# Antibody replacements against DNA topoisomerase III

The target is DNA topoisomerase III (bacteria and conjugative plasmid) from Bacillota, possibly a single domain of it.

Target sequence: MFQTERVVIGKCPRCGESVYEGKKNYYCGNRACQFVMWKNDRFFEERGKAFTPKIAAALLKDGKAKVKGLRSMKTGKTYDGTVLLADTGGKYVNYRVEQRGKN

Starting Fv, with heavy (HC) and light (LC) chains each numbered sequentially: VH: EVQLVESGGGLVQPGGSLRLSCAASGFTSSIKLMHWVRQAPGKGLEWVASIFINTGRSSYADSVKGRFTISADTSKNTAYLQMNSLRAEDTAVYYCARFGYDYGGRILGFLYWGQGTLVTVSS VL: DIQMTQSPSSLSASVGDRVTITCRASQSIRNELAWYQQKPGKAPKLLIYSASTLQSGVPSRFSGSRSGTDFTLTISSLQPEDFATYYCQQLNTLPLTFGQGTKVEIK

The two are predicted to dock like this:
């Protein structure tokens, strides 16, 4: 029987403690904190994109991640974009694609 | 008793700067997230900015990005809003506010509000 | 960004009337919607959260409902203290956005 060390992928944006990669999620190690990012979150699933540890780490570090190969909900075509962490502080963490206007 | 107290409002010329403070007391929640919400005279409510006090992670409405900076001092349980390059359309009552939460962590909305502090941007 | 389209902008009503105010979200927000009451010179007061759950201390004549992205605040029998401005707000994602408000006036 072997202990498995937890993999740290970044710092929690709510409390500053370590965020670990779990089997189904990326979770804050602080039991008083409810910060969790689910690997099967609908935002990524609907856009045909795996929510990888690399994307999660960028979101934790920068509040954003450059992501290739997102599927457009309107057209079905793939595009590259910047995913923003949209954390309201509630039970669920949300995401959005940065809107870049042509001006 | 939960209290939020804003201060720092006043009259300022366009292009000027002002710093607002929001002192919080009586909170027992582990989530220390503070918000600024403003209301122009005779107009509706507009969310302005939010900060996680412990980490400084912040978010802004597009209307204020690049001009306003929210910050916090965890030792004082106080949030600040530094407002630079002020415009006439920034004239408003500025409220600090915090969410209520149920025991499962669901957001109830803005349950706690300060009294508001008036910012007037006028020549 | 999620737009909250609130209607009507104003209405006139008598004590005892049934009043209905609606908000439509530009995309799904689940039930993550709050209703506020605001009287002149005062901060808003939370009335309803999670679309339909009444905040503690709010009279039972207030109720909220959801159908898809359409949300309704109902006051079953308007009282004198209910003349105020009402706002909806989505809490699903950032930026947090409010409806433009509905002023309920005495007639």
């Amino acid at each position: 029987m072997f202990q498995t060390e937890r993999v740290v992928i970044g710092k929690c944006p709510r409390c500053g403690e370590s965020v670990y990669e779990g089997k189904k999620n990326y979770y804050c190690g602080n039991r008083a904190c409810q910060f969790v990012m689910w690997k099967n979150d609908r935002f990524f699933e609907e856009r045909g994109k795996a929510f990888t540890p690399k994307i999660a780490a960028a979101l934790l570090k920068d509040g954003k991640a450059k992501v290739k190969g997102l599927r457009s909900m309107k057209t079905g075509k793939t595009y590259d974009g910047t995913v923003l962490l949209a954390d309201t502080g509630g039970k669920y963490v949300n995401y959005r694609v940065e809107q870049r206007g042509k001006n | 008793e939960v209290q939020l107290v804003e201060s720092g409002g006043g009259l300022v010329q366009p292009g000027g700067s002002l710093r607002l403070s929001c002192a919080a007391s009586g909170f027992t929640s582990s989530i220390k997230l503070m918000h600024w919400v403003r209301q122009a005279p005779g107009k509706g409510l507009e969310w302005v900015a939010s900060i996680f006090i412990n980490t400084g992670r912040s978010s802004y409405a597009d209307s204020v990005k690049g001009r306003f900076t929210i910050s916090a001092d965890t030792s004082k349980n106080t949030a600040y809003l530094q407002m630079n390059s002020l415009r006439a359309e920034d004239t408003a009552v500025y409220y600090c506010a915090r969410f209520g939460y149920d025991y499962g962590g669901r957001i109830l909305g803005f349950l706690y509000w300060g009294q508001g502090t008036l910012v007037t941007v006028s020549s | 960004d999620i737009q909250m389209t609130q209607s009507p902008s104003s209405l006139s009503a008598s004590v005892g009337d049934r009043v209905t105010i609606t908000c439509r979200a530009s995309q799904s927000i689940r039930n993550e919607l709050a209703w506020y009451q605001q009287k002149p010179g005062k901060a808003p007061k939370l009335l309803i959260y999670s679309a339909s759950t009444l905040q503690s201390g709010v009279p039972s004549r207030f109720s909220g409902s959801r159908s898809g992205t359409d949300f309704t605040l109902t006051i079953s029998s308007l009282q004198p203290e209910d003349f105020a401005t009402y706002y909806c707000q989505q809490l699903n994602t950032l930026p947090l956005t409010f409806g433009q408000g509905t002023k309920v006036e005495i007639k």

All structures and binding outcomes here are computed predictions, with no experimental measurement behind them.

## Trial 1: LC Glu32→Asp

With LC Glu32→Asp, predicted binding is weaker. The glutamate in CDR-L1 just reaches target Tyr92, while aspartate holds no steady contact. The charge is unchanged, so the shorter reach may be the cost. The starting design remains the template.

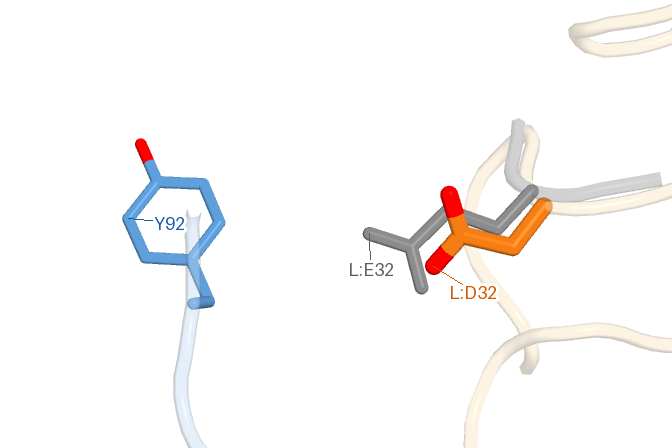
LC Glu32→Asp beside target Tyr92, with the old side chain gray, the new one orange and target residues blue. Each close-up shows one of several predicted models, with close polar atoms joined by dashes; the description keeps to bonds found in a majority of the models.

## Trial 2: HC Thr55→Glu

HC Thr55→Glu gives a large predicted loss. This CDR-H2 threonine hydrogen-bonds to the backbone of target Pro13 and rests against Pro13 and Cys15. With glutamate, no reliable complex emerges, plausibly because it is too long and cannot donate that bond.

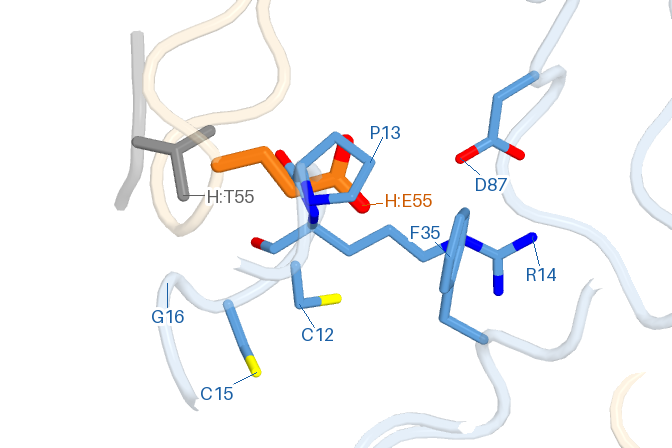
HC Thr55→Glu overlaid on the earlier pose, near target Pro13, Arg14 and Cys15.

## Trial 3: HC Phe52→Met, Tyr103→Asn, Gly105→Leu; LC Leu94→Val

Together, these replacements are expected to reduce affinity sharply, and the binding mode becomes uncertain. In the template, HC Phe52 lies against target Arg14, Asp87 and Gly89, and LC Leu94 covers target Ala86, Asp87 and Thr88. HC Tyr103 and Gly105 make little or no contact. Disturbed packing is a likely cause, but no single replacement can be blamed.

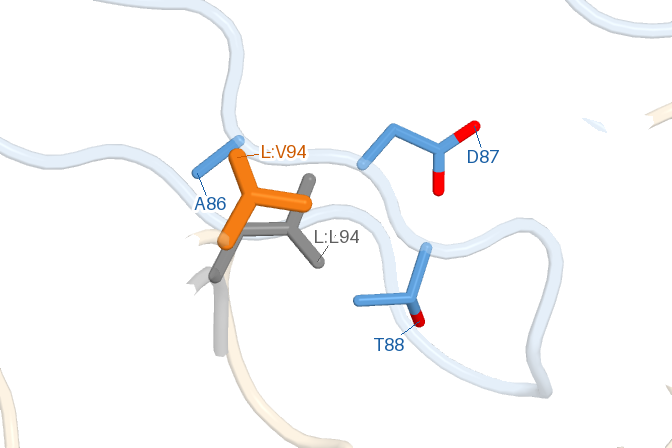
LC Leu94→Val with target Ala86, Asp87 and Thr88.

## Trial 4: HC Thr55→Ile

The predicted effect of HC Thr55→Ile is strongly negative, with no dependable placement on the target. Isoleucine keeps threonine's branching but adds bulk and drops the hydroxyl. Taken with the glutamate result, this suggests that the target's Pro13 backbone suits a small hydrogen-bond donor.

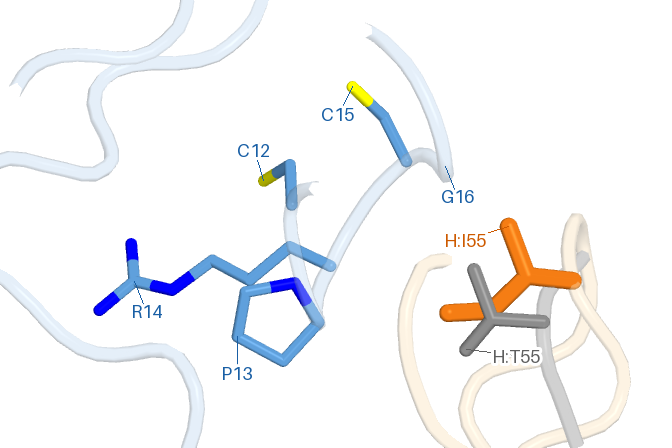
HC Thr55→Ile beside the target loop around Pro13 and Cys15.

## Trial 5: HC Leu33→Tyr

HC Leu33→Tyr comes out behind in the prediction. Leucine in CDR-H1 only grazes target Thr88 and Gly89, whereas tyrosine presses against both and hydrogen-bonds to the Asp87 backbone. LC Leu91 and Leu94 also gain backbone hydrogen bonds, but HC Phe52 loses touch with target Asp87. The added contacts do not explain a loss, though the ring may crowd the site.

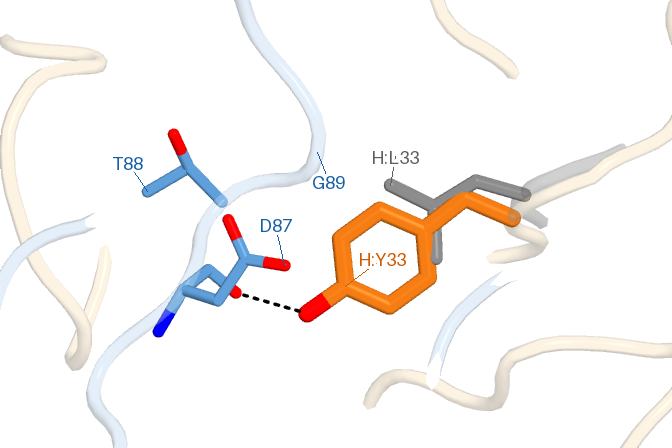
HC Leu33→Tyr with target Asp87, Thr88 and Gly89.

## Trial 6: HC Phe52→Asn, Phe99→Tyr; LC Arg30→Pro, Leu94→Ile

Predicted binding is much weaker with this set, and no convincing complex forms. HC Phe99 and LC Arg30 only skim the target in the template. HC Phe52 and LC Leu94 pack closely, making them the likelier suspects, although proline could also distort CDR-L1.

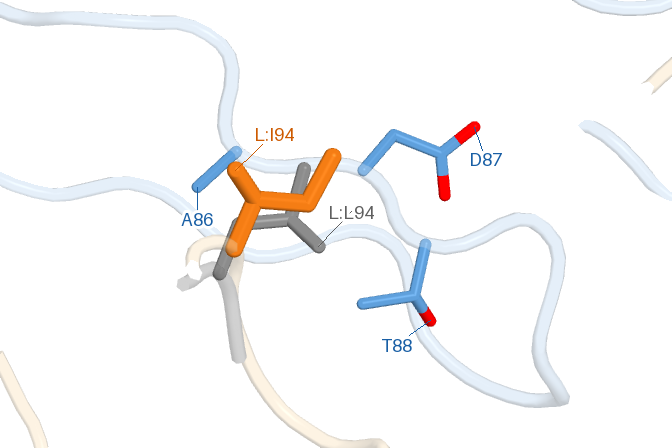
LC Leu94→Ile against target Ala86, Asp87 and Thr88.

## Trial 7: HC Gly104→Leu

HC Gly104→Leu leaves the prediction essentially unchanged. Either residue merely brushes target Gln34, so this CDR-H3 position seems to have room for a side chain but little use for one. The template keeps glycine.

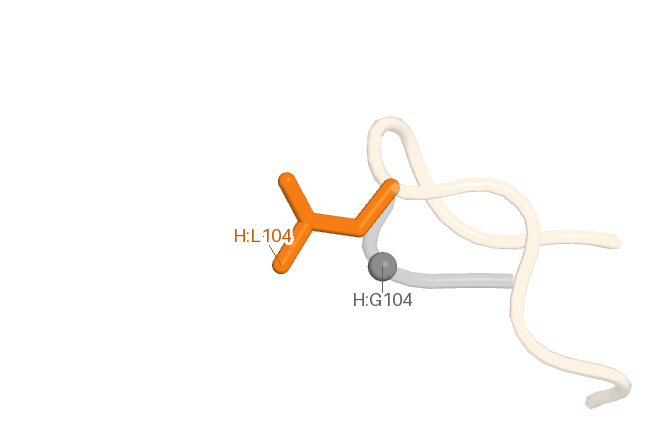
HC Gly104→Leu, with no target residue near enough to draw.

## Trial 8: HC Leu33→Gln

HC Leu33→Gln brings a predicted gain and becomes the template. Leucine's marginal contact gives way to a hydrogen bond with the target Thr88 backbone, and HC Asp62 now touches target Lys102. Tyrosine also bonded to this loop, so the advantage probably lies in doing so with a slimmer, flexible side chain.

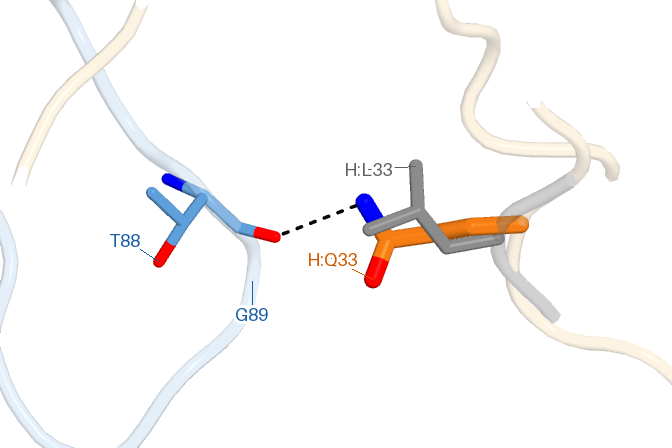
HC Leu33→Gln beside target Thr88 and Gly89.

## Trial 9: HC Ile107→Glu

HC Ile107→Glu falls far behind in the prediction. The CDR-H3 isoleucine sits against target Thr88, Gly89 and Gly90, and the glutamate variant has no reliable pose. Glycine-rich loops offer flat surfaces for nonpolar packing, where burying a carboxylate is probably costly.

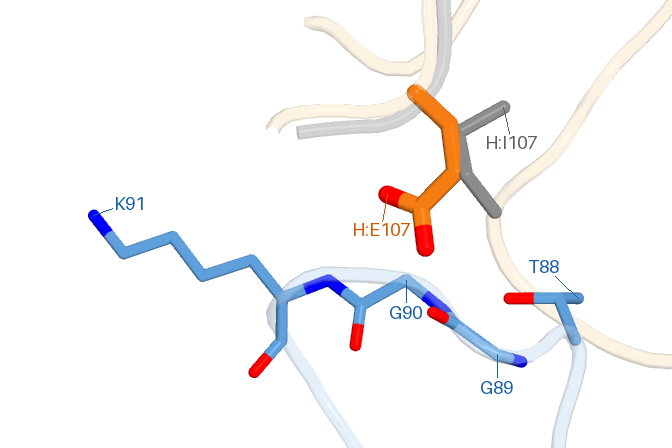
HC Ile107→Glu overlaid on the earlier pose, with target Thr88 through Lys91.

## Trial 10: LC Pro95→Lys

LC Pro95→Lys is expected to reduce affinity greatly. The CDR-L3 proline rests on target Arg96, while lysine finds no steady partner. LC Leu94 also loses target Thr88. New contacts, including hydrogen bonds from HC Gly105 to target Lys91 and LC Gln27 to target Arg96, suggest that the interface shifts without compensating.

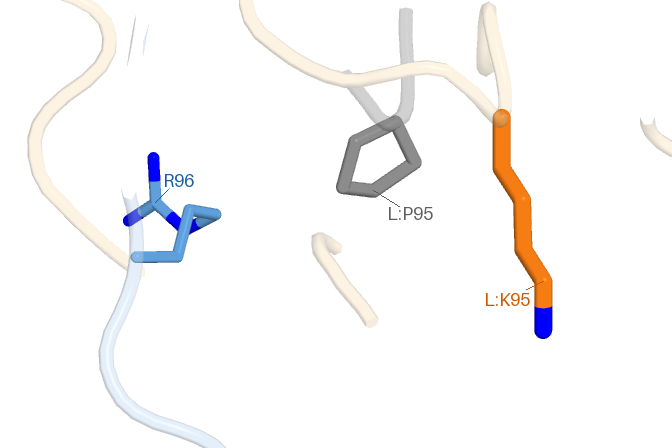
LC Pro95→Lys near target Arg96.

## Trial 11: LC Pro95→Arg

For LC Pro95→Arg, the predicted effect is strongly negative. Packing against target Arg96 disappears, the same new contacts form as with lysine, and HC Arg57 loses its hydrogen bond to the target Leu60 backbone. Charge repulsion may contribute, but both variants also remove proline's restraint on the loop.

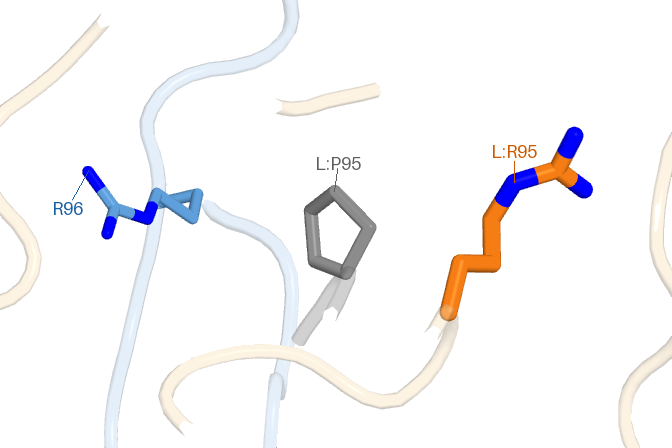
LC Pro95→Arg near target Arg96.

## Trial 12: HC Phe52→Thr, Phe99→His; LC Arg30→Phe, Leu94→Ser

This combination produces a large predicted loss and no trustworthy pose. Small polar residues replace HC Phe52, which covers target Arg14 and Gly89, and LC Leu94, which covers target Ala86 through Thr88. Lost packing is a reasonable explanation, but cannot be separated from changing HC Phe99 near target Thr88 and LC Arg30 on target Tyr92.

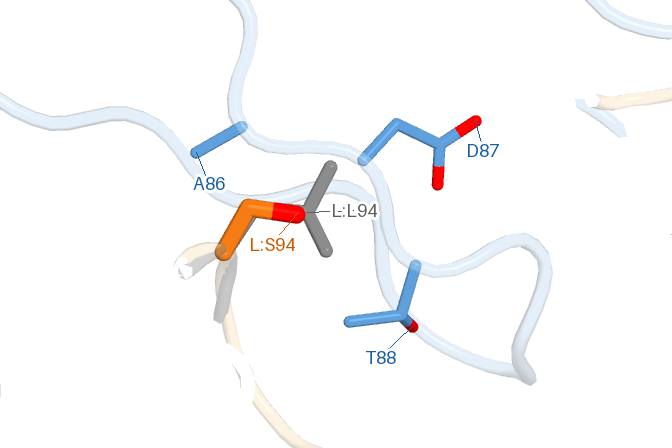
LC Leu94→Ser overlaid on the earlier pose, with target Ala86, Asp87 and Thr88.

## Trial 13: LC Arg30→Ala

Predicted binding is about the same with LC Arg30→Ala. Arginine leans on target Tyr92 and alanine makes no lasting contact, so that interaction appears dispensable. Arginine stays in the template.

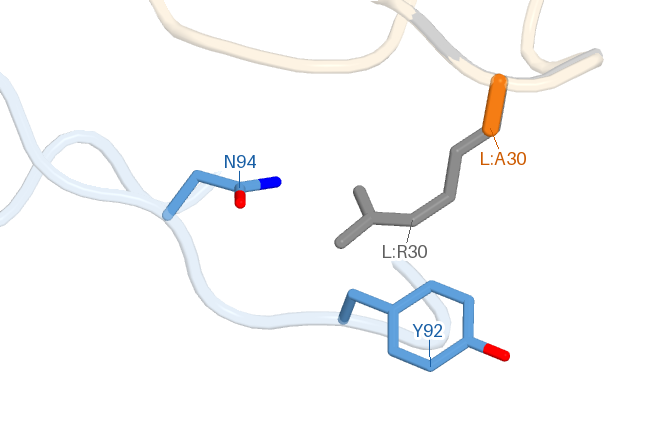
LC Arg30→Ala with target Tyr92 and Asn94.

## Trial 14: LC Pro95→Ile

LC Pro95→Ile makes predicted binding much weaker, and the complex cannot be placed with confidence. Isoleucine is uncharged, so repulsion from target Arg96 cannot explain every loss here. More likely, proline's ring both fits against that arginine and holds CDR-L3 in shape.

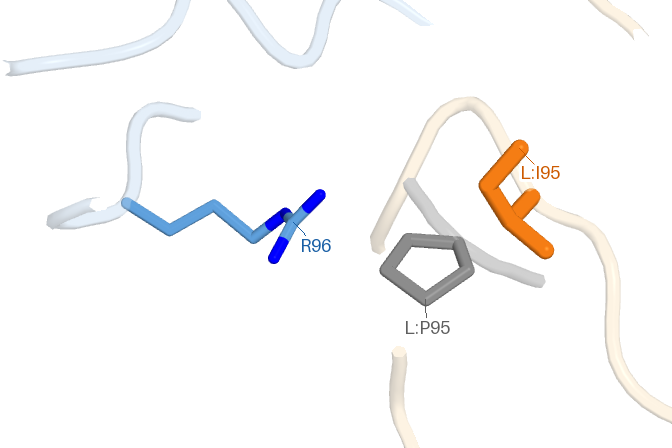
LC Pro95→Ile beside target Arg96.

## Trial 15: HC Tyr101→Phe

HC Tyr101→Phe is expected to enhance affinity and is carried forward. Tyrosine has no steady contact, while phenylalanine lightly touches target Gly89 and Gly90. The backbones of HC Gly104 and Gly105 gain hydrogen bonds to target Gln34 and Lys91, respectively, although HC Ile107 loses target Gly89. Removing the hydroxyl may let CDR-H3 settle more comfortably.

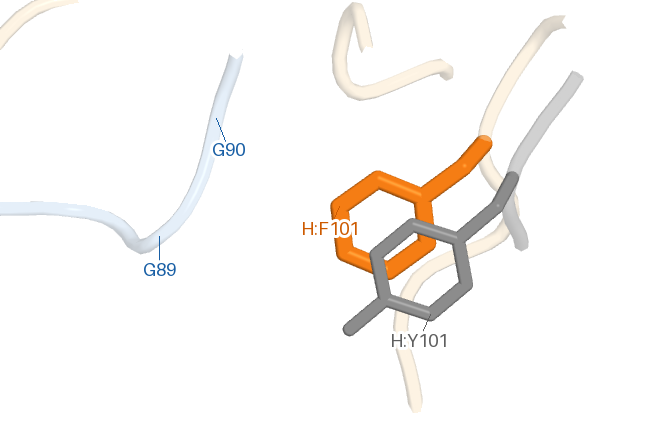
HC Tyr101→Phe with target Gly89 and Gly90.

## Trial 16: HC Phe52→Val, Gly105→Ser; LC Leu91→Phe, Thr93→Val

These replacements come out far behind in the prediction. HC Val52 keeps target Arg14 but loses Gly89, and HC Ser105 lacks glycine's backbone bond to target Lys91. The contacts of HC Arg57 with target Leu60 and LC Pro95 with target Arg96 also disappear. LC Phe91 gains a backbone hydrogen bond to target Thr88, and LC Val93 packs against target Ala86 and Asn94, but these local gains apparently cannot offset the wider disruption.

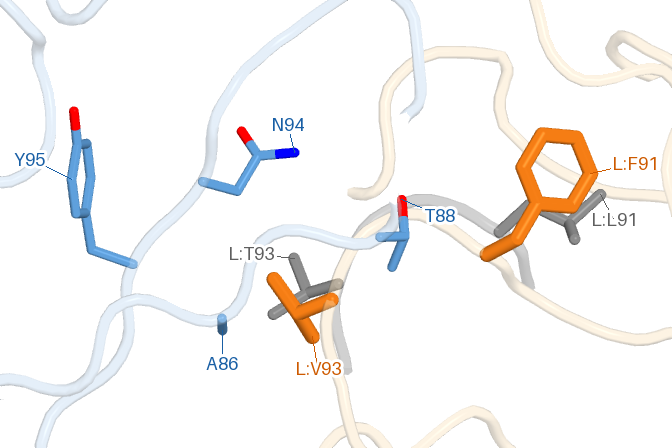
LC Thr93→Val and Leu91→Phe with target Ala86, Thr88, Asn94 and Tyr95.

## Trial 17: HC Asn54→Lys, Tyr103→Ser, Gly105→Leu; LC Asn92→Glu

The predicted effect of this set is positive, and all its replacements are kept. HC Lys54 packs against target Cys15, which asparagine only grazes. HC Leu105 trades glycine's bond to target Lys91 for packing on Gln34, and HC Phe52 regains target Asp87. LC Glu92 retains the backbone hydrogen bond to target Asn94, while HC position 103 stays out of contact.

Backbone bonds from HC Gly104 and LC Leu94 are lost, as is HC Arg106's contact with target Lys91. Added packing may outweigh these losses, but no replacement earns individual credit. HC Leu105 also appears in trial 3, so its context seems to matter.

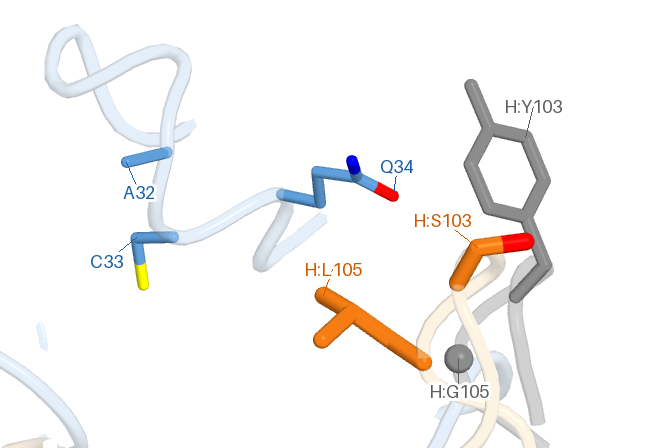
HC Gly105→Leu and Tyr103→Ser with target Ala32, Cys33 and Gln34.

## The final design

The best design combines the replacements from trials 8, 15 and 17. Its predicted binding is much stronger than at the start, and its interface is modelled with confidence.

Final sequence: VH: EVQLVESGGGLVQPGGSLRLSCAASGFTSSIKQMHWVRQAPGKGLEWVASIFIKTGRSSYADSVKGRFTISADTSKNTAYLQMNSLRAEDTAVYYCARFGFDSGLRILGFLYWGQGTLVTVSS VL: DIQMTQSPSSLSASVGDRVTITCRASQSIRNELAWYQQKPGKAPKLLIYSASTLQSGVPSRFSGSRSGTDFTLTISSLQPEDFATYYCQQLETLPLTFGQGTKVEIK

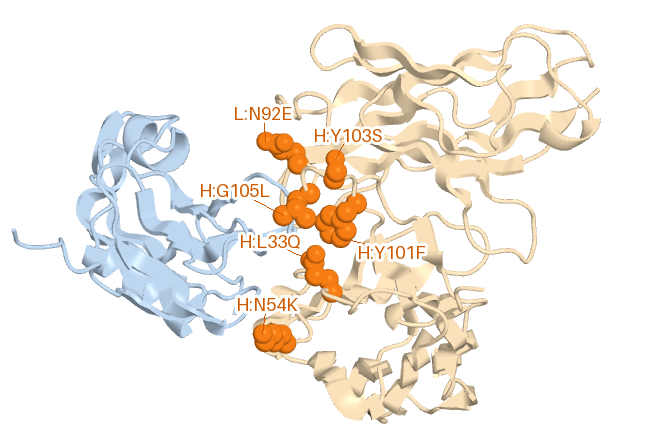
The final complex, with the target pale blue, the binder pale orange and side chains that differ from the start as orange spheres.

## What this target wants

On the target's Ala86–Gly90 stretch, the predictions favor nonpolar packing by HC Ile107, with HC Phe101 nearby and a slender hydrogen-bonding glutamine at HC 33. They also favor retaining HC Phe52 and LC Leu94, though these are only ever changed alongside other residues.

At the target's Pro13–Cys15 loop, they favor a small donor, HC Thr55, flanked in the final model by HC Arg57 and Lys54. Target Arg96 is best met by LC Pro95, with modelled salt bridges from HC Asp62 and LC Asp1. HC 104 and LC 30 appear more forgiving.

The predictions argue against a carboxylate at HC 107, larger residues at HC 55, tyrosine at HC 33, shortening LC Glu32 and replacing LC Pro95. Extra contacts alone do not ensure a predicted gain, particularly when existing packing is disturbed.